Nanobody design against a putative Ech hydrogenase component

The target was a putative Ech hydrogenase component from Elusimicrobium minutum: MLKKNTDEELKELLEKDFDGMITDVTIKKLHRVYCMALGKDIYPITEILMNKLGFDYLCTITGVDCGDSIHALYHWGSKEGVLLTIEAVLPMDNLKLKSITPLIRGAVYYERELADLLGVEVEGLPEGNRYPLDEDFPKDQYPLRKNWDAAKYIKEHEKQEAEIKKLEGDNLCQK

The starting nanobody, numbered sequentially along its chain, was: QVQLVESGGGLVQPGRSLRLSCAASGYDISRSYVAWYRQAPGKQRELVASIFGEDFPLYADSVKGRFTISRDNGKNTVYLQMNSLKPEDTAVYYCNVPARDYWGQGTQVTVSS

Predicted starting complex, target first:
């Protein structure tokens, strides 16, 4: 279990107890801790986080096209009020994750968003209806990628124009 | 006090090579996520290459096969080896540690006849 209420203790545990899978541990401010990992390590990291550190609340997963990679940001909350962000790097030529839904079922819709909007292949993602894109949206197009051509899509599929405008968002990697 | 210092830029002819260095002080970058960006006049800054963890390099499509990112375990330094330079590679090149939002001052690379 996570010892009571020190961000420095969490930082030491992240650096020591994760078999070298975590880097760049930073205390951004009180109870706001940040780190980085590779996408392939997210499942074993999640096991340790939940079993040894007692994080049990996944707030959200945010996906961002960074050009050479997709980054998936896993935001975890603790009962002590600590927000831990794990930024996972997925190489553009191997956009694969192992689903964490066996460990925390609440991840399912966040993982569907990664798959649908960014083209991440999430192994073991429970089957279900397409989300958030409609079933007739082209399956080889990913609206949150930098190279997506919304104007060409709209020109070819005019009656779907309103739906496309709902799906366009900011690219966060260019801060 | 953390500093990132880029070096190795210059004026070169097309087809030639340059090696950029990013030396860090006050922060250990030997296992950190480190990125090289570039910005040409009138254009937005773009990611060129990054390196994660022990030795996991990533590249933008425009530089794959020509550029190599690496680090020196003993010198707290990340390198960008730039081969087969083209005029479109002309830019100011920046080193960045995204986790800490640290940026170097930049080094100019100019590729022209």
């Amino acid at each position: 279990m996570l010892k009571k209420n020190t961000d420095e203790e969490l930082k030491e545990l992240l650096e020591k107890d994760f078999d070298g899978m975590i880097t760049d541990v930073t205390i951004k401010k009180l109870h706001r801790v940040y780190c980085m990992a590779l996408g392939k390590d997210i499942y074993p990291i999640t096991e340790i986080l939940m079993n040894k550190l007692g994080f049990d609340y996944l707030c959200t997963i945010t996906g961002v096209d960074c050009g050479d990679s997709i980054h998936a940001l896993y935001h975890w909350g603790s009962k002590e009020g600590v927000l831990l962000t794990i930024e996972a790097v997925l190489p553009m030529d191997n956009l694969k994750l192992k689903s964490i839904t066996p460990l925390i079922r609440g991840a399912v819709y966040y993982e569907r968003e990664l798959a649908d909007l960014l083209g991440v292949e999430v192994e073991g993602l429970p089957e279900g209806n397409r989300y958030p894109l409609d079933e007739d949206f082209p399956k080889d197009q990913y609206p949150l990628r930098k190279n997506w051509d919304a104007a060409k899509y709209i020109k070819e599929h005019e009656k779907q124009e309103a739906e496309i405008k709902k799906l366009e968002g900011d690219n966060l990697c260019q801060k | 006090q953390v500093q990132l210092v880029e070096s190795g830029g210059g004026l070169v002819q097309p087809g030639r090579s340059l090696r950029l260095s990013c030396a860090a002080s006050g922060y250990d970058i030997s296992r950190s996520y480190v990125a090289w960006y570039r910005q040409a006049p009138g254009k937005q800054r773009e990611l060129v290459a990054s390196i994660f963890g022990e030795d996991f390099p990533l590249y933008a499509d425009s530089v794959k096969g020509r550029f190599t990112i690496s680090r020196d375990n003993g010198k707290n330094t990340v390198y960008l080896q730039m081969n087969s330079l083209k005029p479109e590679d002309t830019a100011v090149y920046y080193c960045n540690v995204p986790a800490r939002d640290y940026w170097g001052q930049g080094t100019q690379v100019t590729v022209s006849s």

Nothing was measured experimentally; all structures and binding effects are computational predictions.

The first step mutated the binder's tyrosine 33 to serine in CDR1 and glutamate 54 to asparagine in CDR2. The model suggested that this left affinity far lower than before. Tyr33 had rested against the target's Met36 and His71 and hydrogen-bonded through its backbone to Asp24, while Glu54 had no stable contact. The variant could not be placed reliably, so neither mutation could be singled out, and both were dropped.

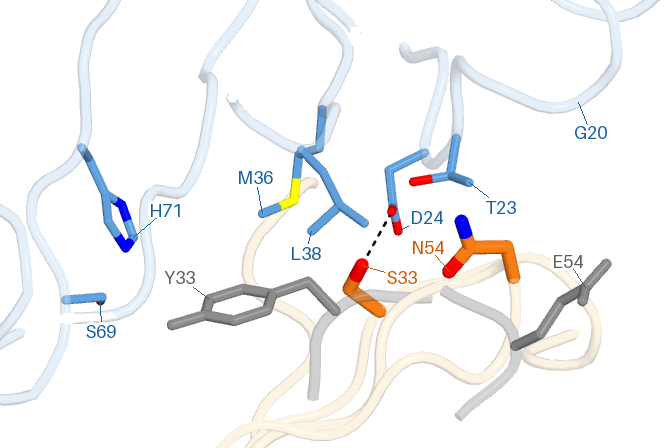
Tyrosine 33 to serine and glutamate 54 to asparagine with target Asp24, Met36 and His71; old side chains are gray, new ones orange and target residues blue. These views use one predicted model apiece and draw its polar contacts as dashes; only those that persist from model to model count as bonds in the text.

The next entry, phenylalanine 52 to tryptophan in CDR2 with arginine 100 to lysine in CDR3, was a large predicted regression from the parent sequence. Phe52 had lain on a hydrophobic patch formed by the target's Met36, Ala37, Leu38 and Val89, and Arg100 had hydrogen-bonded to target Thr26. No dependable complex emerged. The larger indole may have been too bulky for the patch, though the lysine was not tested separately.

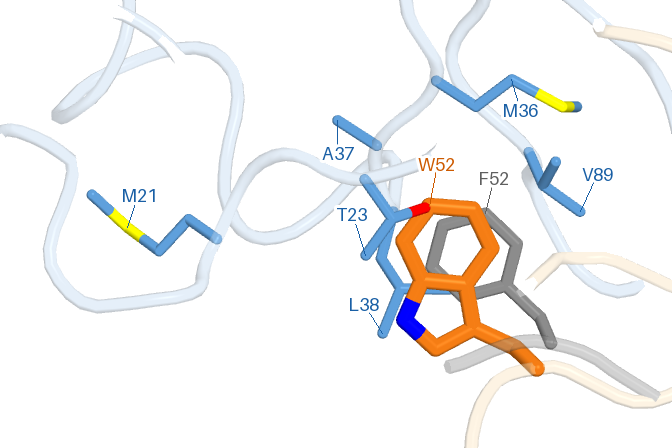
Phenylalanine 52 to tryptophan, with target Met36, Ala37, Leu38 and Val89.

Once serine 50 was changed to arginine and leucine 58 to glycine, both in CDR2, predicted affinity was lower. Arg50 replaced the serine's hydrogen bond to target Asp68 with a salt bridge. However, Leu58 had covered target Asp68 and Pro91, whereas glycine only grazed Asp68, and the binder's framework Leu47 also lost touch with that aspartate. The charge pair apparently could not make up for the lost packing, and the parent sequence stayed.

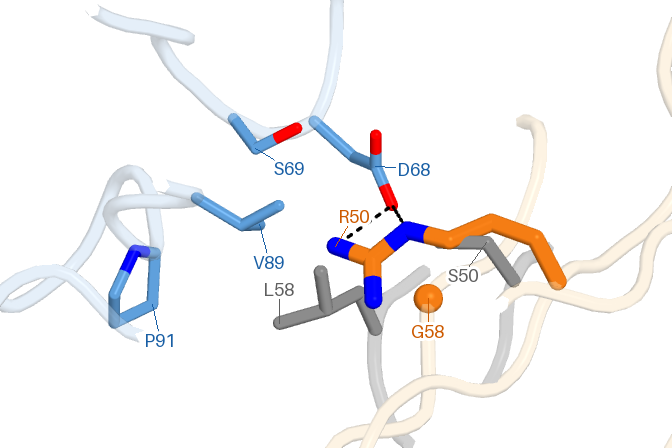
Serine 50 to arginine and leucine 58 to glycine, with target Asp68 and Pro91.

In the variant combining glutamate 54 to aspartate, phenylalanine 56 to leucine and arginine 100 to proline, predicted recognition of the target was far poorer than in the parent sequence. Phe56, in CDR2, had contacted the target's Leu38 and Pro91. Proline could not supply Arg100's hydrogen bond to target Thr26 and might have constrained CDR3, but the binding mode was too uncertain to identify a cause.

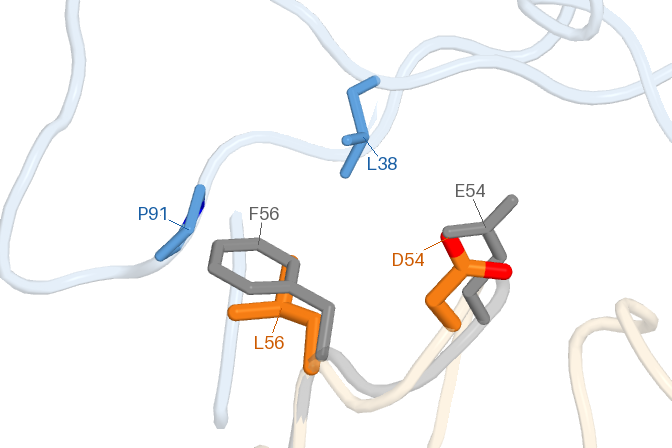
Phenylalanine 56 to leucine and glutamate 54 to aspartate, with target Leu38 and Pro91.

When the binder took on tyrosine 33 to leucine and, in CDR2, tyrosine 59 to histidine, the result was a large predicted loss of binding. Tyr59 had only brushed target Asp68, so suspicion fell on the loss of the Tyr33 ring from target Met36 and His71. There was no trustworthy structure to check this against, and both mutations were discarded.

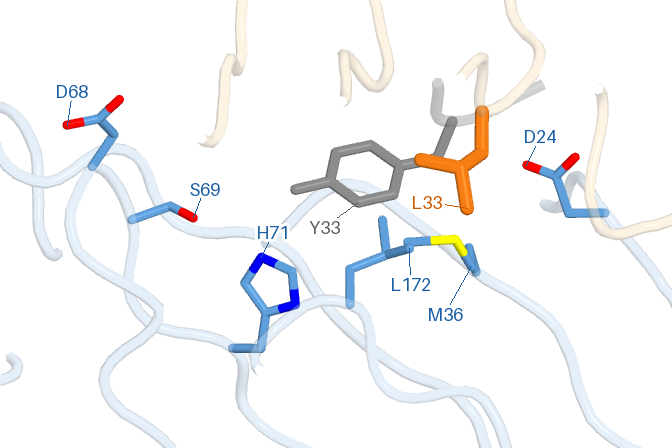
Tyrosine 33 to leucine, with target Asp24, Met36 and His71.

The computed verdict on serine 32 to asparagine with tyrosine 33 to aspartate was a probable large loss in affinity. Both CDR1 residues had hydrogen-bonded to target Asp24. The new aspartate would have brought a negative charge near that carboxylate while giving up the ring's packing. This remained an inference, since the variant found no convincing position on the target.

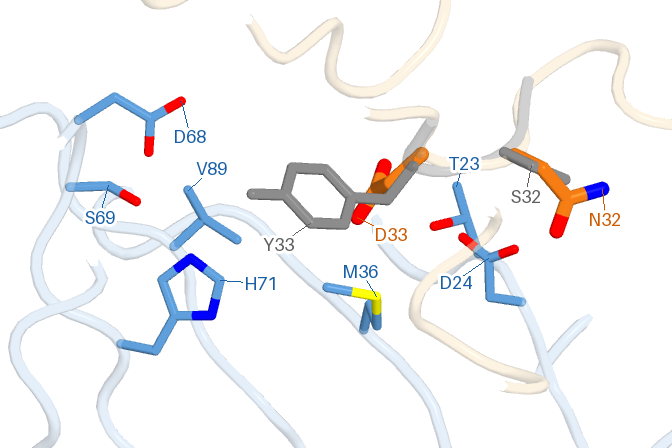
Tyrosine 33 to aspartate and serine 32 to asparagine, overlaid on the earlier design's pose, with target Asp24, Met36 and His71.

Modelling suggested that tyrosine 27 to leucine in CDR1, together with serine 50 to tryptophan, left affinity far lower. Tyr27 had hydrogen-bonded to the target's Asp24 and Ser50 to its Asp68. Leucine has no side-chain donor, and tryptophan needs much more room than serine, so either could have mattered. Docking was again unreliable, and the starting design remained the parent sequence.

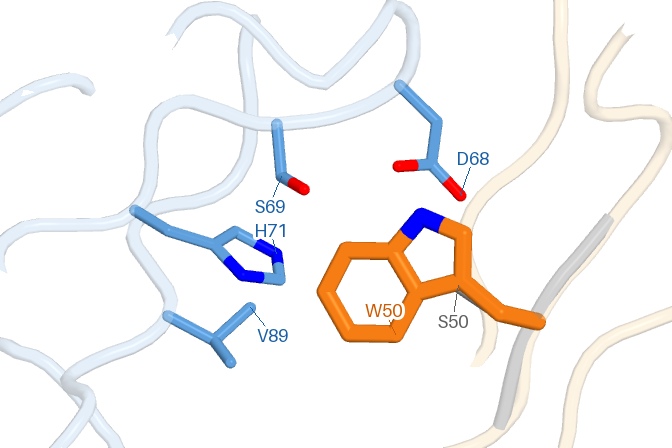
Serine 50 to tryptophan, overlaid on the earlier design's pose, with target Asp68, Ser69, His71 and Val89.

The next entry, proline 57 to threonine in CDR2 with proline 98 to histidine in CDR3, was a predicted improvement on the parent sequence. Neither proline had made a lasting contact, and Thr57 made none either. His98, however, settled against Met36 and His71 on the target's strands and hydrogen-bonded to its Glu87. A ring that can both pack and donate a hydrogen bond plausibly suited this mixed surface, although threonine's share was unknown. The binder's Tyr33 and Ser50 lost their hydrogen bonds to target Asp24 and Asp68. Both mutations were carried forward.

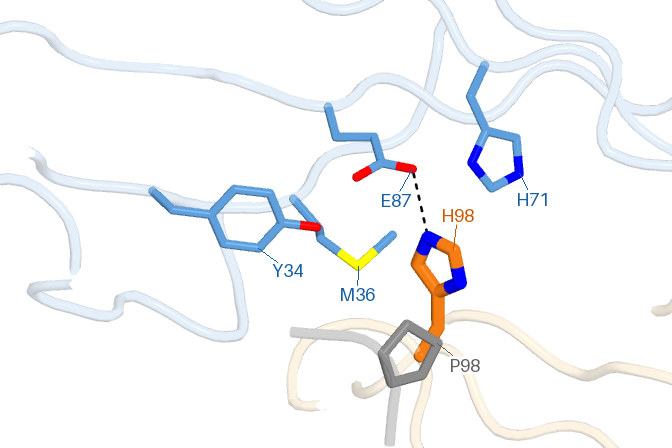
Proline 98 to histidine, with target Tyr34, Met36, His71 and Glu87.

With tyrosine 27 changed to tryptophan and arginine 31 to tyrosine, both in CDR1, computed affinity was far lower. Tyr27 had hydrogen-bonded to target Asp24, while Arg31 had bonded to the backbone of target Gly20 and leaned on Thr23. The new rings only skimmed the surface. Arginine's long, flexible donor probably suited the backbone of this target loop better than a rigid ring did. Neither mutation was kept.

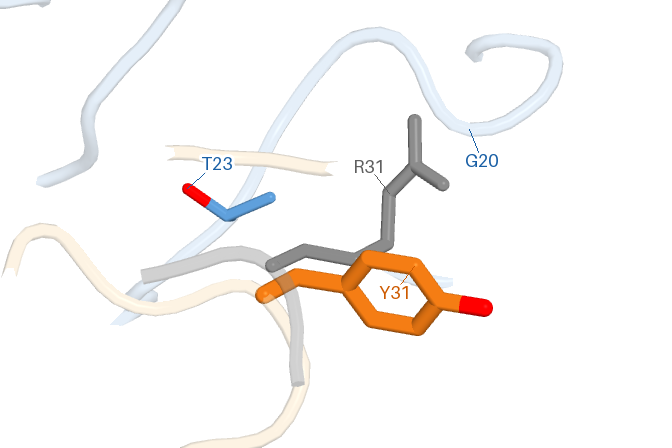
Arginine 31 to tyrosine, with target Gly20 and Thr23.

In the variant with glutamate 54 to asparagine and phenylalanine 56 to leucine, predicted recognition improved over the parent sequence. Leu56 kept the phenylalanine's contacts with target Leu38 and Pro91 but not Val89, Asn54 had no consistent partner, and the binder's Ser50 regained its hydrogen bond to target Asp68. The contacts did not clearly explain the gain, though removing a negative charge may have helped against an acidic target. Both mutations, each seen earlier in an unfavorable combination, entered the parent sequence.

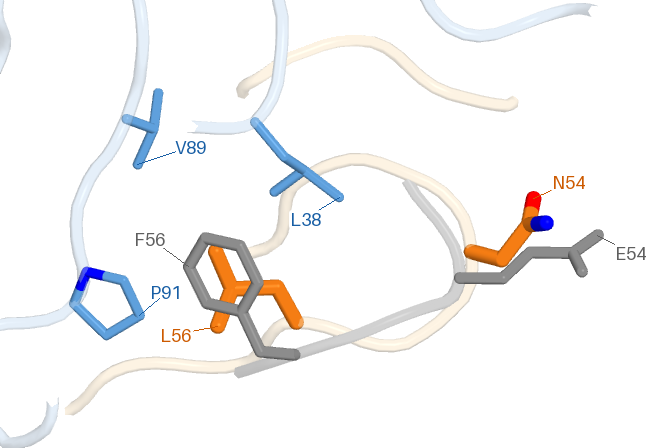
Phenylalanine 56 to leucine and glutamate 54 to asparagine, with target Leu38, Val89 and Pro91.

Giving the binder tyrosine 59 to arginine and histidine 98 to lysine produced essentially no change in predicted binding. Position 59 stayed at the fringe of target Asp68. Lys98 formed a salt bridge with target Glu87 but gave up the histidine's contacts with target Met36 and Leu172, while the binder's Tyr27 and Asp101 lost their bonds to target Asp24 and Lys175. Gains and losses seemed to cancel, and the parent sequence was retained.

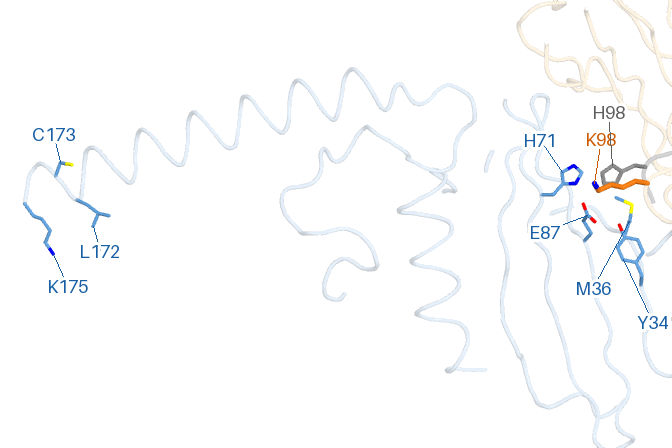
Histidine 98 to lysine, with target Met36, Glu87, Leu172 and Lys175.

The model's read on serine 50 to asparagine with asparagine 96 to tryptophan in CDR3 was a probable large loss in affinity. Asn50 still hydrogen-bonded to target Asp68. Trp96 touched the target's C-terminal Lys175 but lacked the asparagine's hydrogen bond to it. Farther away, the binder's Tyr27 and Ser32 let go of target Asp24, suggesting that the added bulk had shifted the binder. Both mutations were dropped.

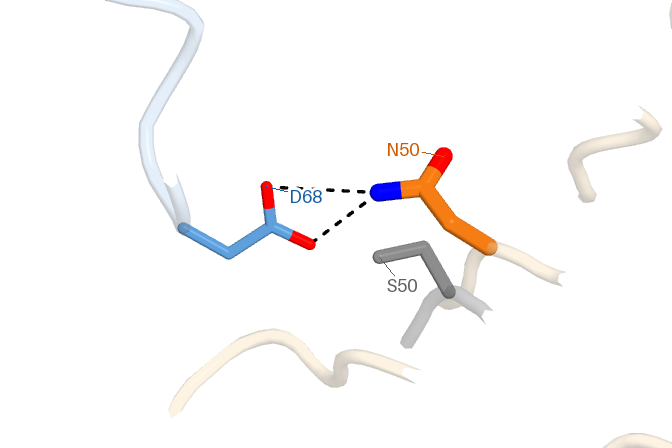
Serine 50 to asparagine, with target Asp68.

The model suggested that tyrosine 33 to phenylalanine, tyrosine 59 to glutamate and asparagine 96 to tyrosine together lowered affinity. Phe33 retained target Met36 and His71, lost Val89 and made a backbone hydrogen bond to Asp24. Glu59 no longer reached target Asp68, possibly through charge repulsion, and Tyr96 lost target Lys175. An aromatic residue at 96 had again accompanied a decline, though never on its own. The parent sequence was unchanged.

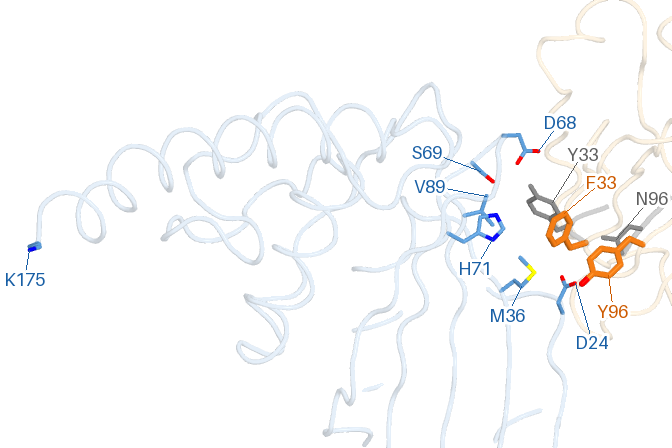
Tyrosine 33 to phenylalanine and asparagine 96 to tyrosine, with target Asp24, Met36, His71 and Lys175.

The next entry, arginine 100 to asparagine with aspartate 101 to tyrosine in CDR3, was predicted to be about level with the parent sequence. Asn100 hydrogen-bonded to target Thr26, which the arginine had by then merely rested against. Tyr101 exchanged a salt bridge with target Lys175 for simple packing. Neither charge appeared essential, but the pair offered no advantage and was not kept.

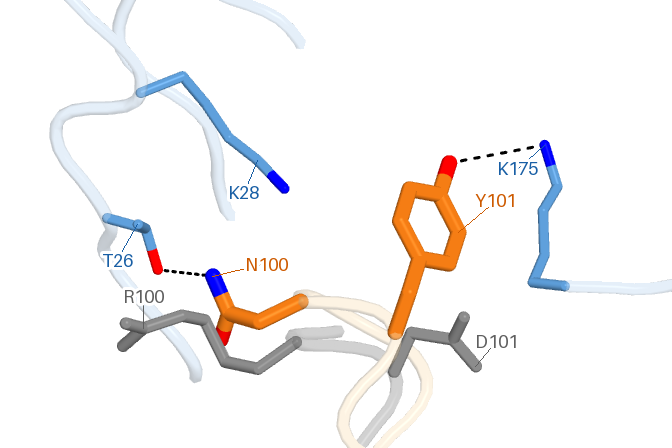
Arginine 100 to asparagine and aspartate 101 to tyrosine, with target Thr26, Lys28 and Lys175.

Once tyrosine 33 to serine, valine 34 to isoleucine in CDR1 and arginine 100 to leucine were in the sequence, predicted affinity was higher. Ser33 gave up target His71 and Val89 but kept Met36, and hydrogen-bonded to Asp24 through both backbone and side chain. The binder's Arg31 gained a backbone bond to that aspartate as Tyr27 and Ser32 released it. Ile34 made no regular contact, and Leu100 only grazed target Thr26. Serine 33 had fared badly in the first step, so it may have depended on His98 now covering target Met36. All three mutations were carried forward, with no way to divide the credit.

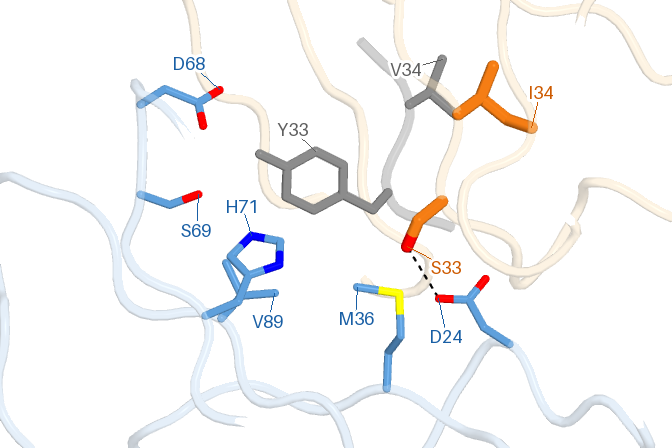
Tyrosine 33 to serine and valine 34 to isoleucine, with target Asp24, Met36, His71 and Val89.

In the variant with histidine 98 to tyrosine and leucine 100 back to arginine, modelled recognition was poorer than in the parent sequence. Tyr98 lay against target Met36 and His71 but lost the hydrogen bond to Glu87, and Arg100's renewed contact with target Thr26 did not compensate. Histidine and lysine at 98 had both engaged Glu87, which suggested that packing alone was not enough there. Both mutations were rejected.

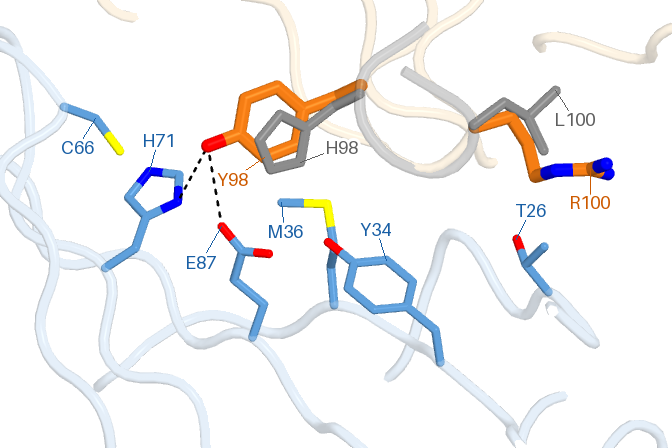
Histidine 98 to tyrosine and leucine 100 to arginine, with target Thr26, Met36, His71 and Glu87.

With leucine 56 to methionine and leucine 58 to asparagine in the binder, the result was a large predicted loss of binding. Met56 extended beyond target Leu38 to Val89 and Pro91, but polar Asn58 kept only target Asp68 and left Pro91. As with the earlier glycine, removing hydrophobic bulk at 58 was the likelier cause, and the parent sequence stood.

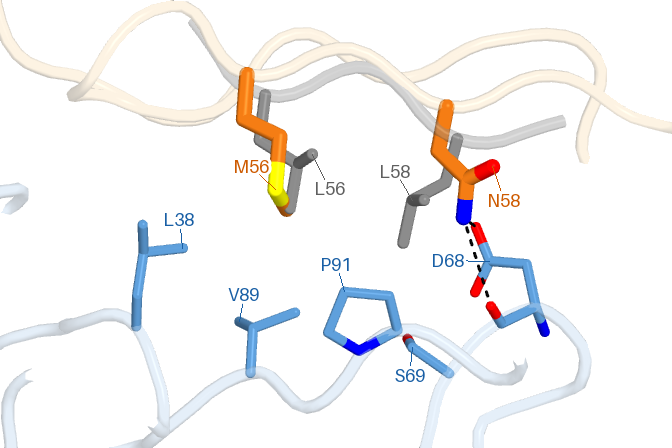
Leucine 56 to methionine and leucine 58 to asparagine, with target Leu38, Asp68, Val89 and Pro91.

The computed read on serine 33 to tyrosine, isoleucine 34 to valine and histidine 98 to proline, all reversions, was a probable large loss in affinity. Tyr33 regained target His71 but lost serine's side-chain bond to Asp24, and Val34 made no steady contact. Pro98 bonded through its backbone to target Lys28 but abandoned Met36 and Glu87. The binder's Arg31 also lost its bonds to target Gly20, Ile22 and Asp24. These polar losses evidently outweighed the extra packing gained by the binder's Phe52, and the reversions were discarded.

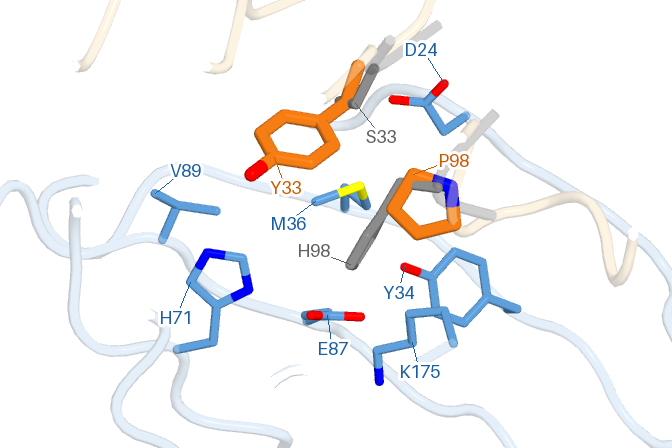
Serine 33 to tyrosine and histidine 98 to proline, with target Asp24, Met36, His71 and Glu87.

The best design came from the fifteenth step and carried Ser33, Ile34, Asn54, Leu56, Thr57, His98 and Leu100. It had a confidently modelled interface and was predicted to bind far better than the start: QVQLVESGGGLVQPGRSLRLSCAASGYDISRSSIAWYRQAPGKQRELVASIFGNDLTLYADSVKGRFTISRDNGKNTVYLQMNSLKPEDTAVYYCNVHALDYWGQGTQVTVSS

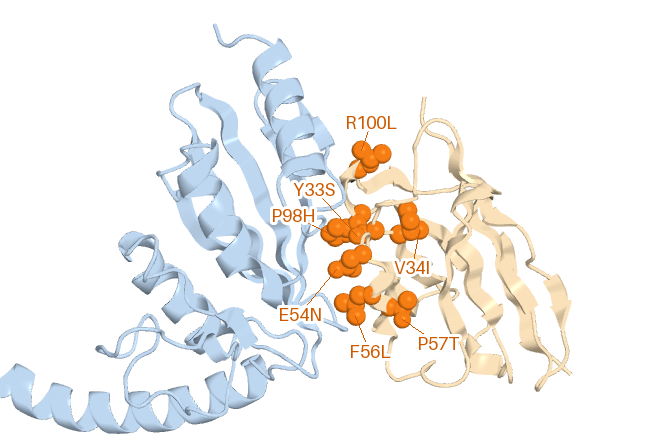
The whole final complex, with the target pale blue, the binder pale orange and side chains that differ from the start as orange spheres.

Overall, the predictions favored a hydrophobic center flanked by well-placed hydrogen-bond donors. On the target's strands, binder Phe52 covered Met36 and Val89, Asn54 and Leu56 met Leu38, and Leu58 covered Pro91. Binder position 98 did best with a donor for target Glu87, either histidine or lysine, while neighboring Ala99 touched target Tyr34 and bonded through its backbone to Lys28. At the target's loops, the predictions favored binder Arg31 for the backbone of Gly20, Ile22 and Asp24, a small hydroxyl at 50 for Asp68, and another at 33 for Asp24 once His98 was present.

The predictions disfavored combinations with glycine or asparagine at binder position 58, larger residues at 50, tryptophan at 52, aromatics at 31 or 96, or a return to proline at 98. New salt bridges brought no predicted gain when packing was sacrificed alongside them. Because every step changed several residues, these preferences were inferred from combinations rather than established position by position.